Nanobody substitutions against an Actinomycetes toxin

The target was a toxin from Actinomycetes, or possibly one domain of it.

Target sequence: MAIEYTESAAKHGLTQPEATHVMLNYRWKVEKFGEPRLPGLPAPDLYIGASPSGQMLEVMSYRQEPRDLVIFHVMPLRTKIRNQALDELERRSNQQ

Starting nanobody, numbered sequentially rather than by an antibody scheme: QVQLQESGGGLVQAGGSLRLSCAASGSTLKNAIWGWYRQAPGKQREFVAISMARSIRYAGSVKGRFTISRDNAKNTVYLQMNSLEPEDTAVYYCNVLHHPDGYWGQGTQVTVSA

All structures and binding outcomes described here are computational predictions, and none comes from an assay.

Variant 1. Ala32Phe, in the nanobody's CDR1, ranked worse than the starting design, which served as the first reference. Ala32 had no consistent contact with the target, and the phenylalanine variant could not be placed on the toxin with confidence. The large, rigid ring may have been hard to accommodate at the edge of the interface. The substitution was dropped.

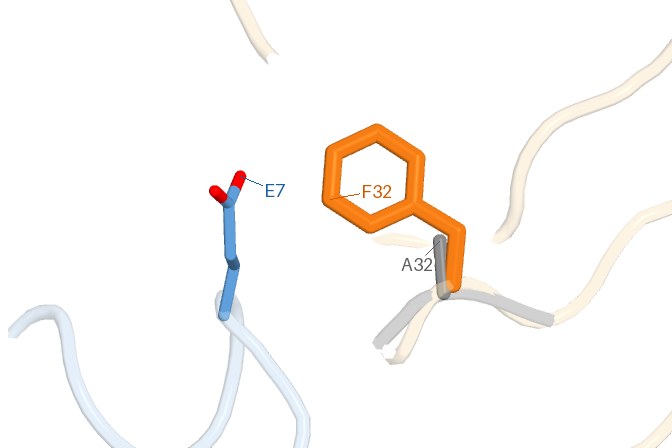
Ala32Phe near target Glu7, with the old side chain in gray, the new one in orange and target residues in blue. The close-ups each come from a single predicted structure, whose polar contacts are dashed; only those that persist from model to model count as bonds in the text.

Variant 2. Thr28Ile, in CDR1, was predicted to be tolerated, ranking about level with the reference. Threonine only grazed Glu7 in the target's helix, and isoleucine did the same, so exchanging a hydroxyl for more hydrocarbon found no new surface to cover. Elsewhere, the nanobody's Met52 gained a contact with target Leu41, without evident benefit. Thr28 stayed.

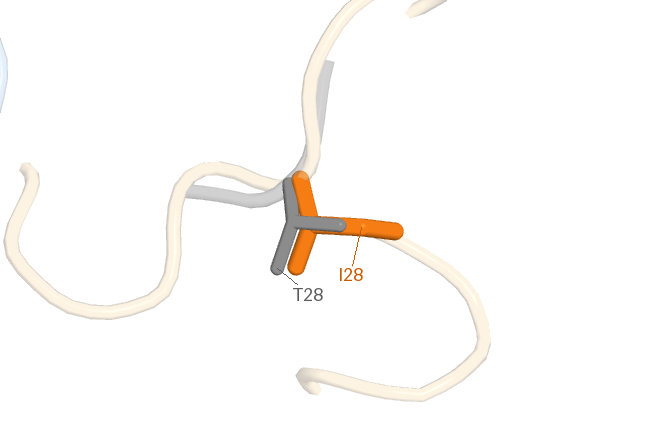
Thr28Ile, with no target residue close enough to be drawn.

Variant 3. Ser55Asn, in CDR2, was computed to be unfavorable. Ser55 lay against target Gln64 and hydrogen-bonded to target Asp68 through both its backbone and its side chain. With asparagine, the model gave no reliable binding arrangement. An amide can also donate hydrogen bonds, but it is larger and reaches farther than a hydroxyl, so it probably could not reproduce this close pairing with the carboxylate. Serine was retained.

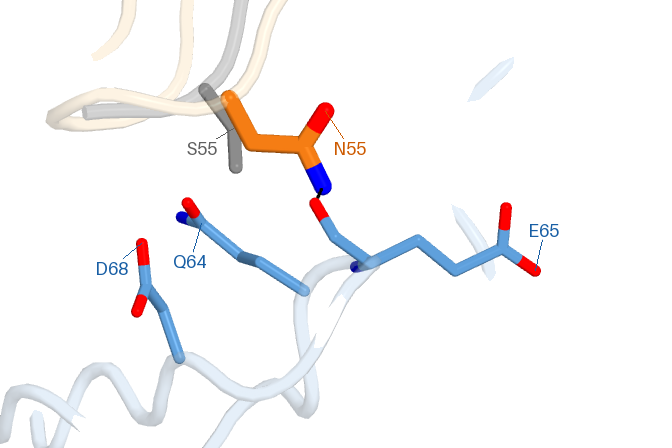
Ser55Asn with target Gln64, Glu65 and Asp68.

Variant 4. Lys30Asn, in CDR1, made no appreciable difference to the ranking. Lys30 had only marginal contact with target Glu7, whereas Asn30 formed a hydrogen bond to it through the nanobody backbone. Such a bond requires no particular side chain, and the lysine's positive charge appeared to contribute little despite the nearby acid. The reference was unchanged.

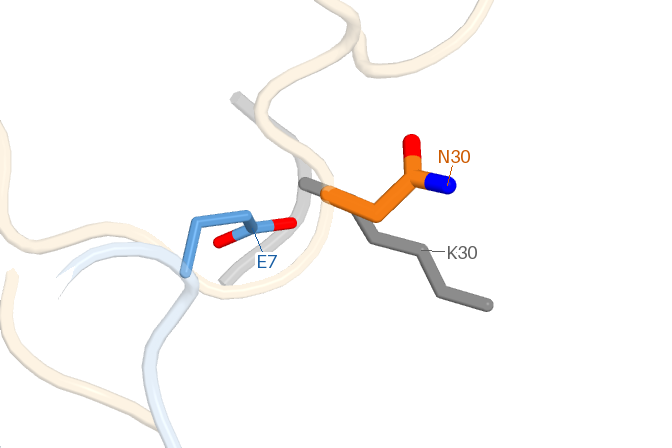
Lys30Asn beside target Glu7.

Variant 5. Thr28Val, in CDR1, was predicted to bind worse than the reference. The threonine's slight contact with target Glu7 gave way to a complex that could not be modelled confidently. Loss of the hydroxyl is not a sufficient explanation, because isoleucine also lacks it and had been tolerated. The contacts did not account for this result, and valine was not kept.

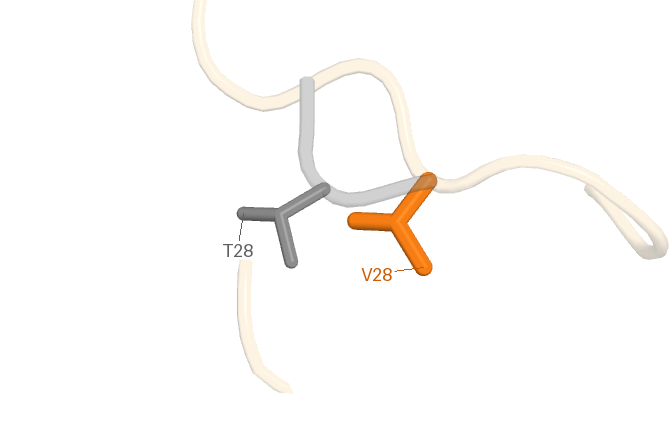
Thr28Val, shown without target residues because none lies near enough.

Variant 6. Ile33Lys, in CDR1, was predicted to be severely damaging. Ile33 rested on Tyr62 and Val70, which form a largely nonpolar patch on the target's strands, and the lysine variant had no dependable position on the toxin. A branched hydrocarbon suits such a surface. Lysine likely fitted it less closely and brought a charge that would be costly to remove from water. Isoleucine remained.

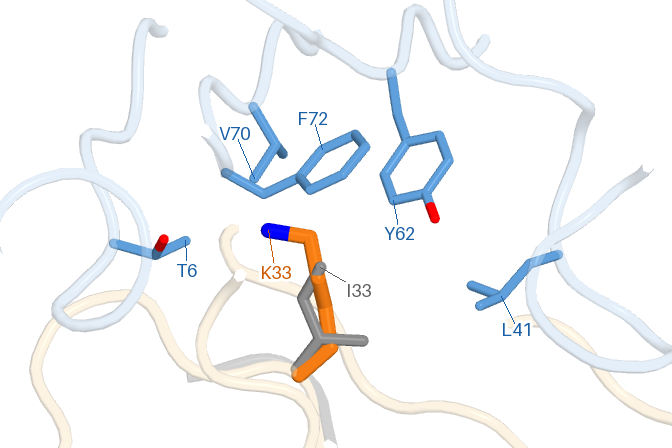
Ile33Lys, laid onto the earlier design's pose, with target Thr6, Leu41, Tyr62, Val70 and Phe72.

Variant 7. Ser55Gly, in CDR2, ranked far worse than the reference. It removed the side chain that met target Gln64 and supplied one of the hydrogen bonds to target Asp68, and the predicted binding mode became uncertain. Glycine may also have loosened the loop. Together with the asparagine result, this suggested that the site needed both serine's small size and its hydroxyl, and Ser55 again stayed.

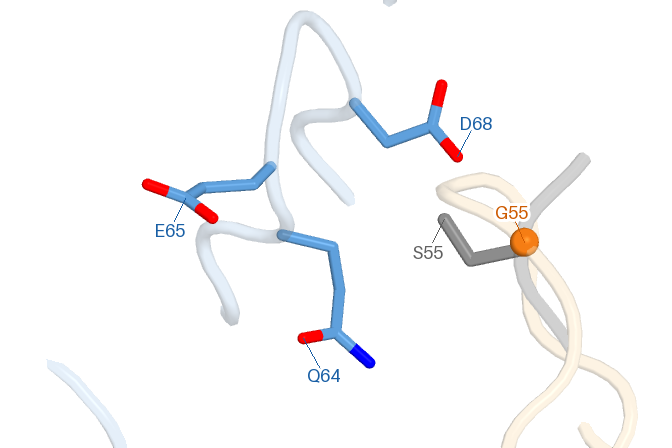
Ser55Gly, superimposed on the earlier design's pose, with target Gln64, Glu65 and Asp68.

Variant 8. With Lys30Arg, in CDR1, predicted binding was essentially unchanged. Like asparagine before it, arginine replaced the lysine's glancing contact with a backbone hydrogen bond to target Glu7. Two basic side chains and a neutral amide had thus performed alike, which suggested that the main chain mattered more here than the group it carried. The starting design remained the reference.

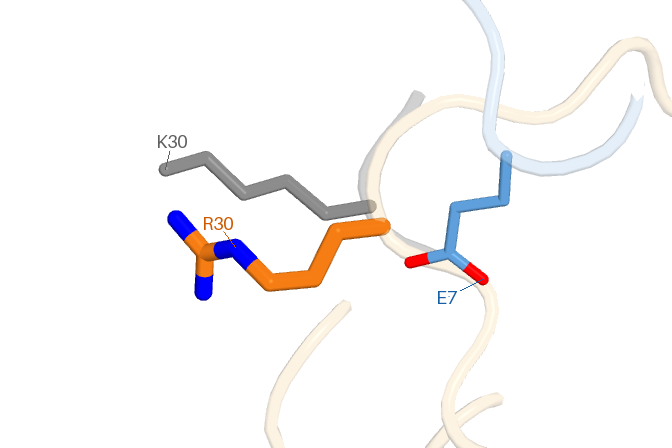
Lys30Arg beside target Glu7.

Variant 9. Leu97Ser, in CDR3, was predicted to bind better. Leu97 had contacted target Arg37, Leu41, Tyr62 and Phe72, whereas serine merely brushed Leu41. The nanobody's His99 also stopped lying against target Arg37. These losses did not themselves explain a gain. One possibility is that leucine had crowded the site and that a smaller residue let the surrounding interface settle, since contact alone does not establish a good fit. Ser97 was carried forward in the new reference.

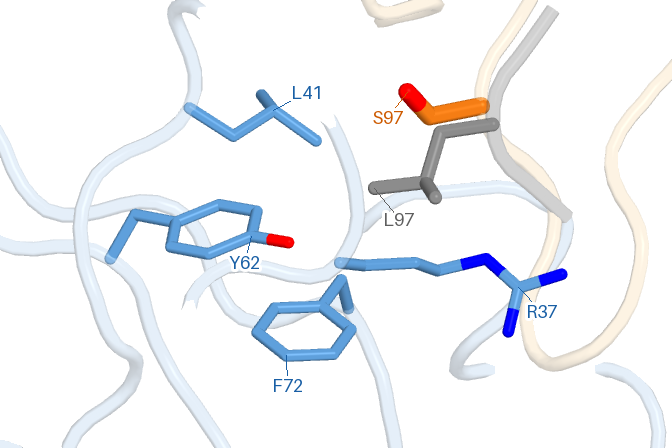
Leu97Ser among target Arg37, Leu41, Tyr62 and Phe72.

Variant 10. Ala53Gly, in CDR2, was computed to be favorable relative to the Ser97 reference. The alanine had sat against Glu4 on a target strand, while glycine made only faint contact with target Glu4 and Val70. Removing the methyl group may have eased a tight approach, or allowed a backbone conformation better suited to the neighboring residues. The reference now carried both Gly53 and Ser97.

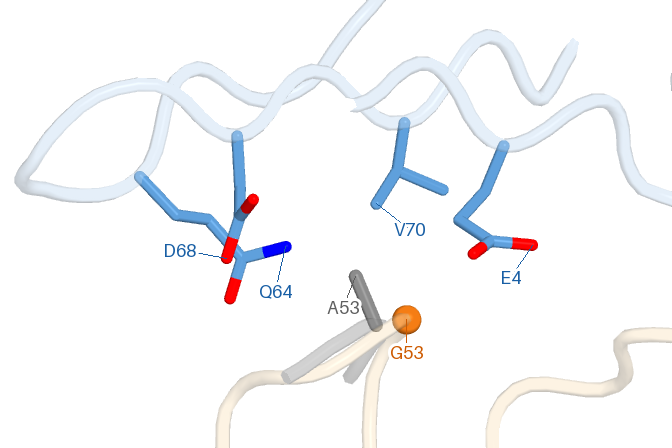
Ala53Gly with target Glu4, Gln64, Asp68 and Val70.

Variant 11. Ala32Glu, in CDR1, was predicted to be tolerated, with no clear gain over the reference. Where alanine had lacked a lasting contact, glutamate lay against target Glu7 and hydrogen-bonded to the backbone of target Glu7 and Ser8. Meanwhile, the nanobody's Ile33 lost a contact with target Thr6. That loss, or the cost of bringing two acids together, may have offset the new bonds. The flexible, polar chain seemed easier to accommodate than phenylalanine, but Ala32 was retained.

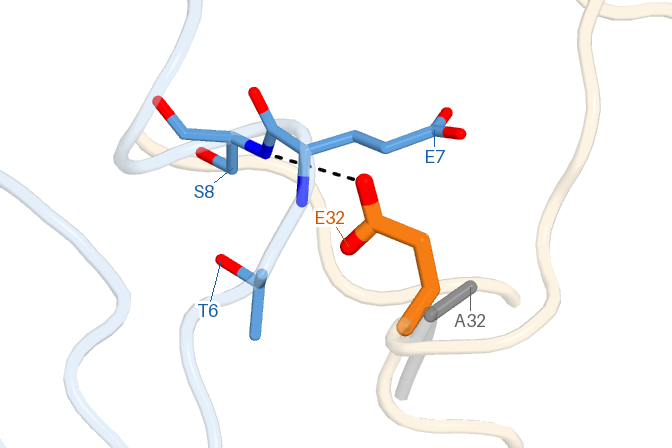
Ala32Glu with target Thr6, Glu7 and Ser8.

Variant 12. Gly53Tyr, in CDR2, was predicted to destabilize the complex greatly. Glycine had only skimmed target Glu4 and Val70, and with tyrosine no trustworthy bound structure emerged. Glycine had now ranked above alanine and far above tyrosine, an order consistent with very little room between this part of CDR2 and the target's strands. Gly53 was kept.

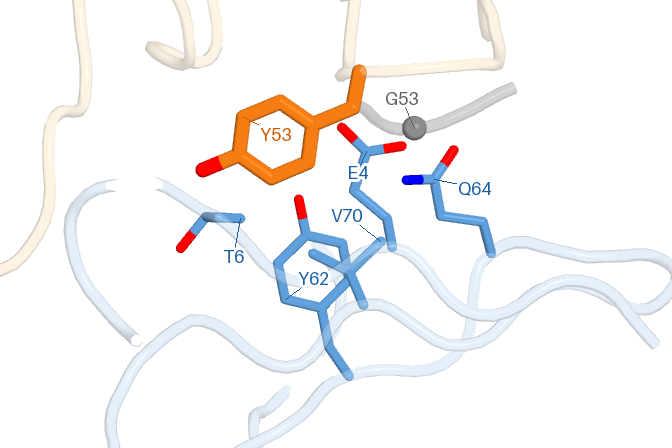
Gly53Tyr with target Glu4, Thr6, Tyr62, Gln64 and Val70.

Variant 13. Gly102Ile, in CDR3, was predicted to be strongly advantageous. Glycine had made no persistent target contact, but isoleucine settled against Arg37 and Leu38 in a target loop. The interface also shifted elsewhere: the nanobody's Thr28 and His98 gained contact with target Glu7, its Ile33 and His98 lost contact with target Thr6 and Lys11 respectively, and its His99 lost a backbone hydrogen bond to target Ser8. The benefit probably came from covering the leucine and the aliphatic part of the arginine with a nonpolar side chain, perhaps helped by a stiffer CDR3. Ile102 joined Gly53 and Ser97 in the reference.

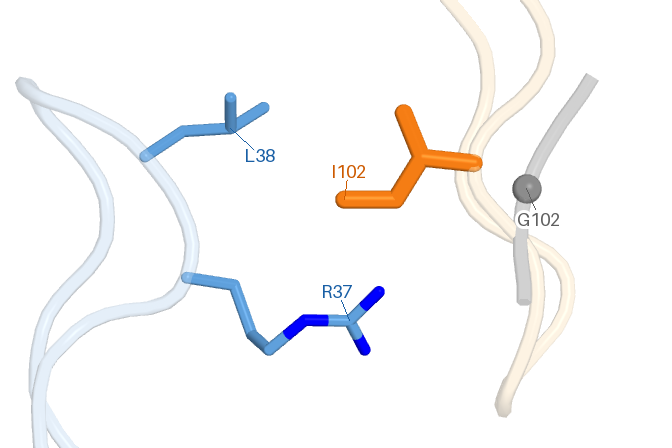
Gly102Ile with target Arg37 and Leu38.

Variant 14. His98Tyr, in CDR3, ranked about the same as this reference. Histidine lay against Glu7 and Ser8 in the target's helix, and tyrosine kept both contacts while also reaching target Lys11. Either polar aromatic ring appeared to suit the surface, and touching a flexible, probably exposed lysine may have been worth little. His98 stayed.

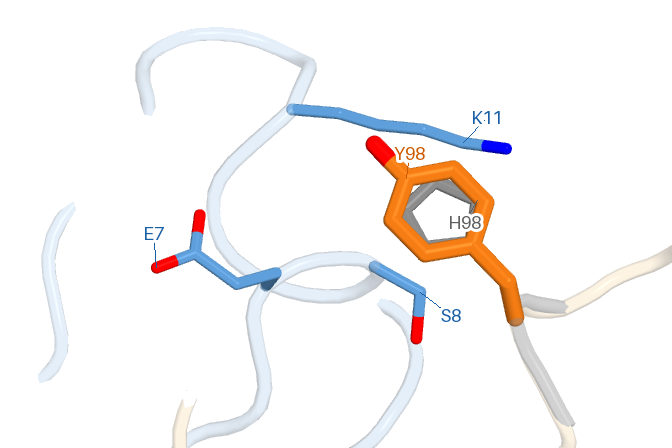
His98Tyr with target Glu7, Ser8 and Lys11.

Variant 15. Thr28Ser, in CDR1, was computed to be neutral. Threonine by now rested against target Glu7, and serine preserved that contact and added a hydrogen bond to it. A bond at the rim of an interface competes with water, which may be why it brought no clear advantage. The substitution was not adopted.

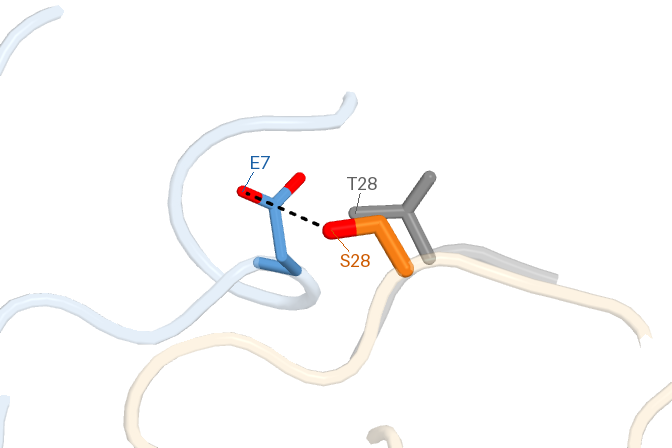
Thr28Ser beside target Glu7.

Variant 16. Met52Ile, in CDR2, left the ranking essentially where it was. Both side chains contacted target Leu41, Pro42, Tyr62, Gln64 and Val70. This mostly nonpolar site, where the loop meets the strands, seemed to accept a branched hydrophobic residue as readily as a flexible one of similar size. Met52 was retained.

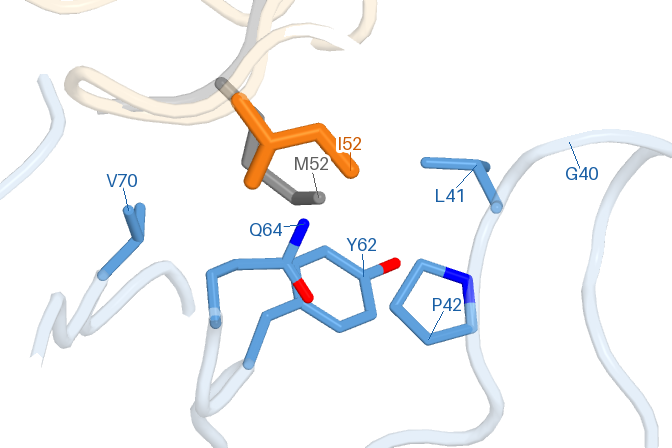
Met52Ile with target Gly40, Leu41, Pro42, Tyr62, Gln64 and Val70.

The best design overall was variant 13, combining Ala53Gly, Leu97Ser and Gly102Ile. It ranked far better than the starting nanobody, and its interface was predicted with confidence.

Final sequence: QVQLQESGGGLVQAGGSLRLSCAASGSTLKNAIWGWYRQAPGKQREFVAISMGRSIRYAGSVKGRFTISRDNAKNTVYLQMNSLEPEDTAVYYCNVSHHPDIYWGQGTQVTVSA

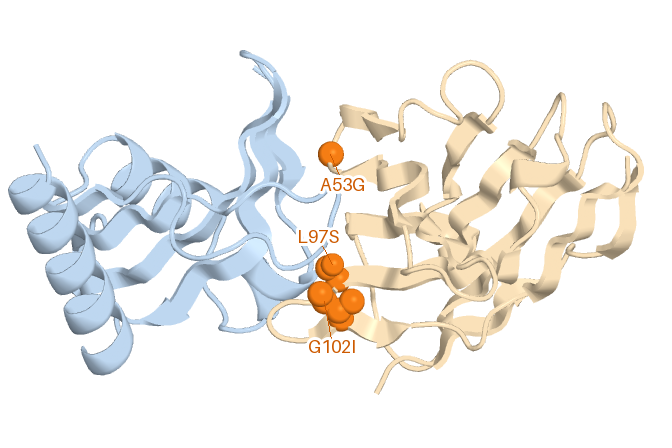
The whole final complex, with the target in pale blue, the nanobody in pale orange and the side chains that differ from the start as orange spheres.

The predictions favored nonpolar coverage of the target's loop from Arg37 to Pro42 and of the adjacent strands. On the nanobody, this meant Ile102 against target Arg37 and Leu38, Ile33 against target Tyr62 and Val70, and methionine or isoleucine at position 52 spanning loop and strands. The nanobody's Tyr37, Phe47, Ile50 and Trp104 also lined the loop, and its His99 met target Phe72 and His73, although none of these was varied.

Among polar contacts, the clearest preference was for the nanobody's Ser55, whose hydroxyl and backbone both bonded to target Asp68. Small residues were favored at nanobody positions 53 and 97, glycine and serine respectively, even though they touched less of the target. Along the target helix bearing Glu7, Ser8 and Lys11, nanobody positions 28, 30, 32 and 98 accepted several side chains, but extra contacts and hydrogen bonds there brought no predicted gain. The changes to avoid in the nanobody, by these predictions, were lysine at 33, a bulky ring at 32 or 53, asparagine or glycine at 55 and, for reasons that remained unclear, valine at 28.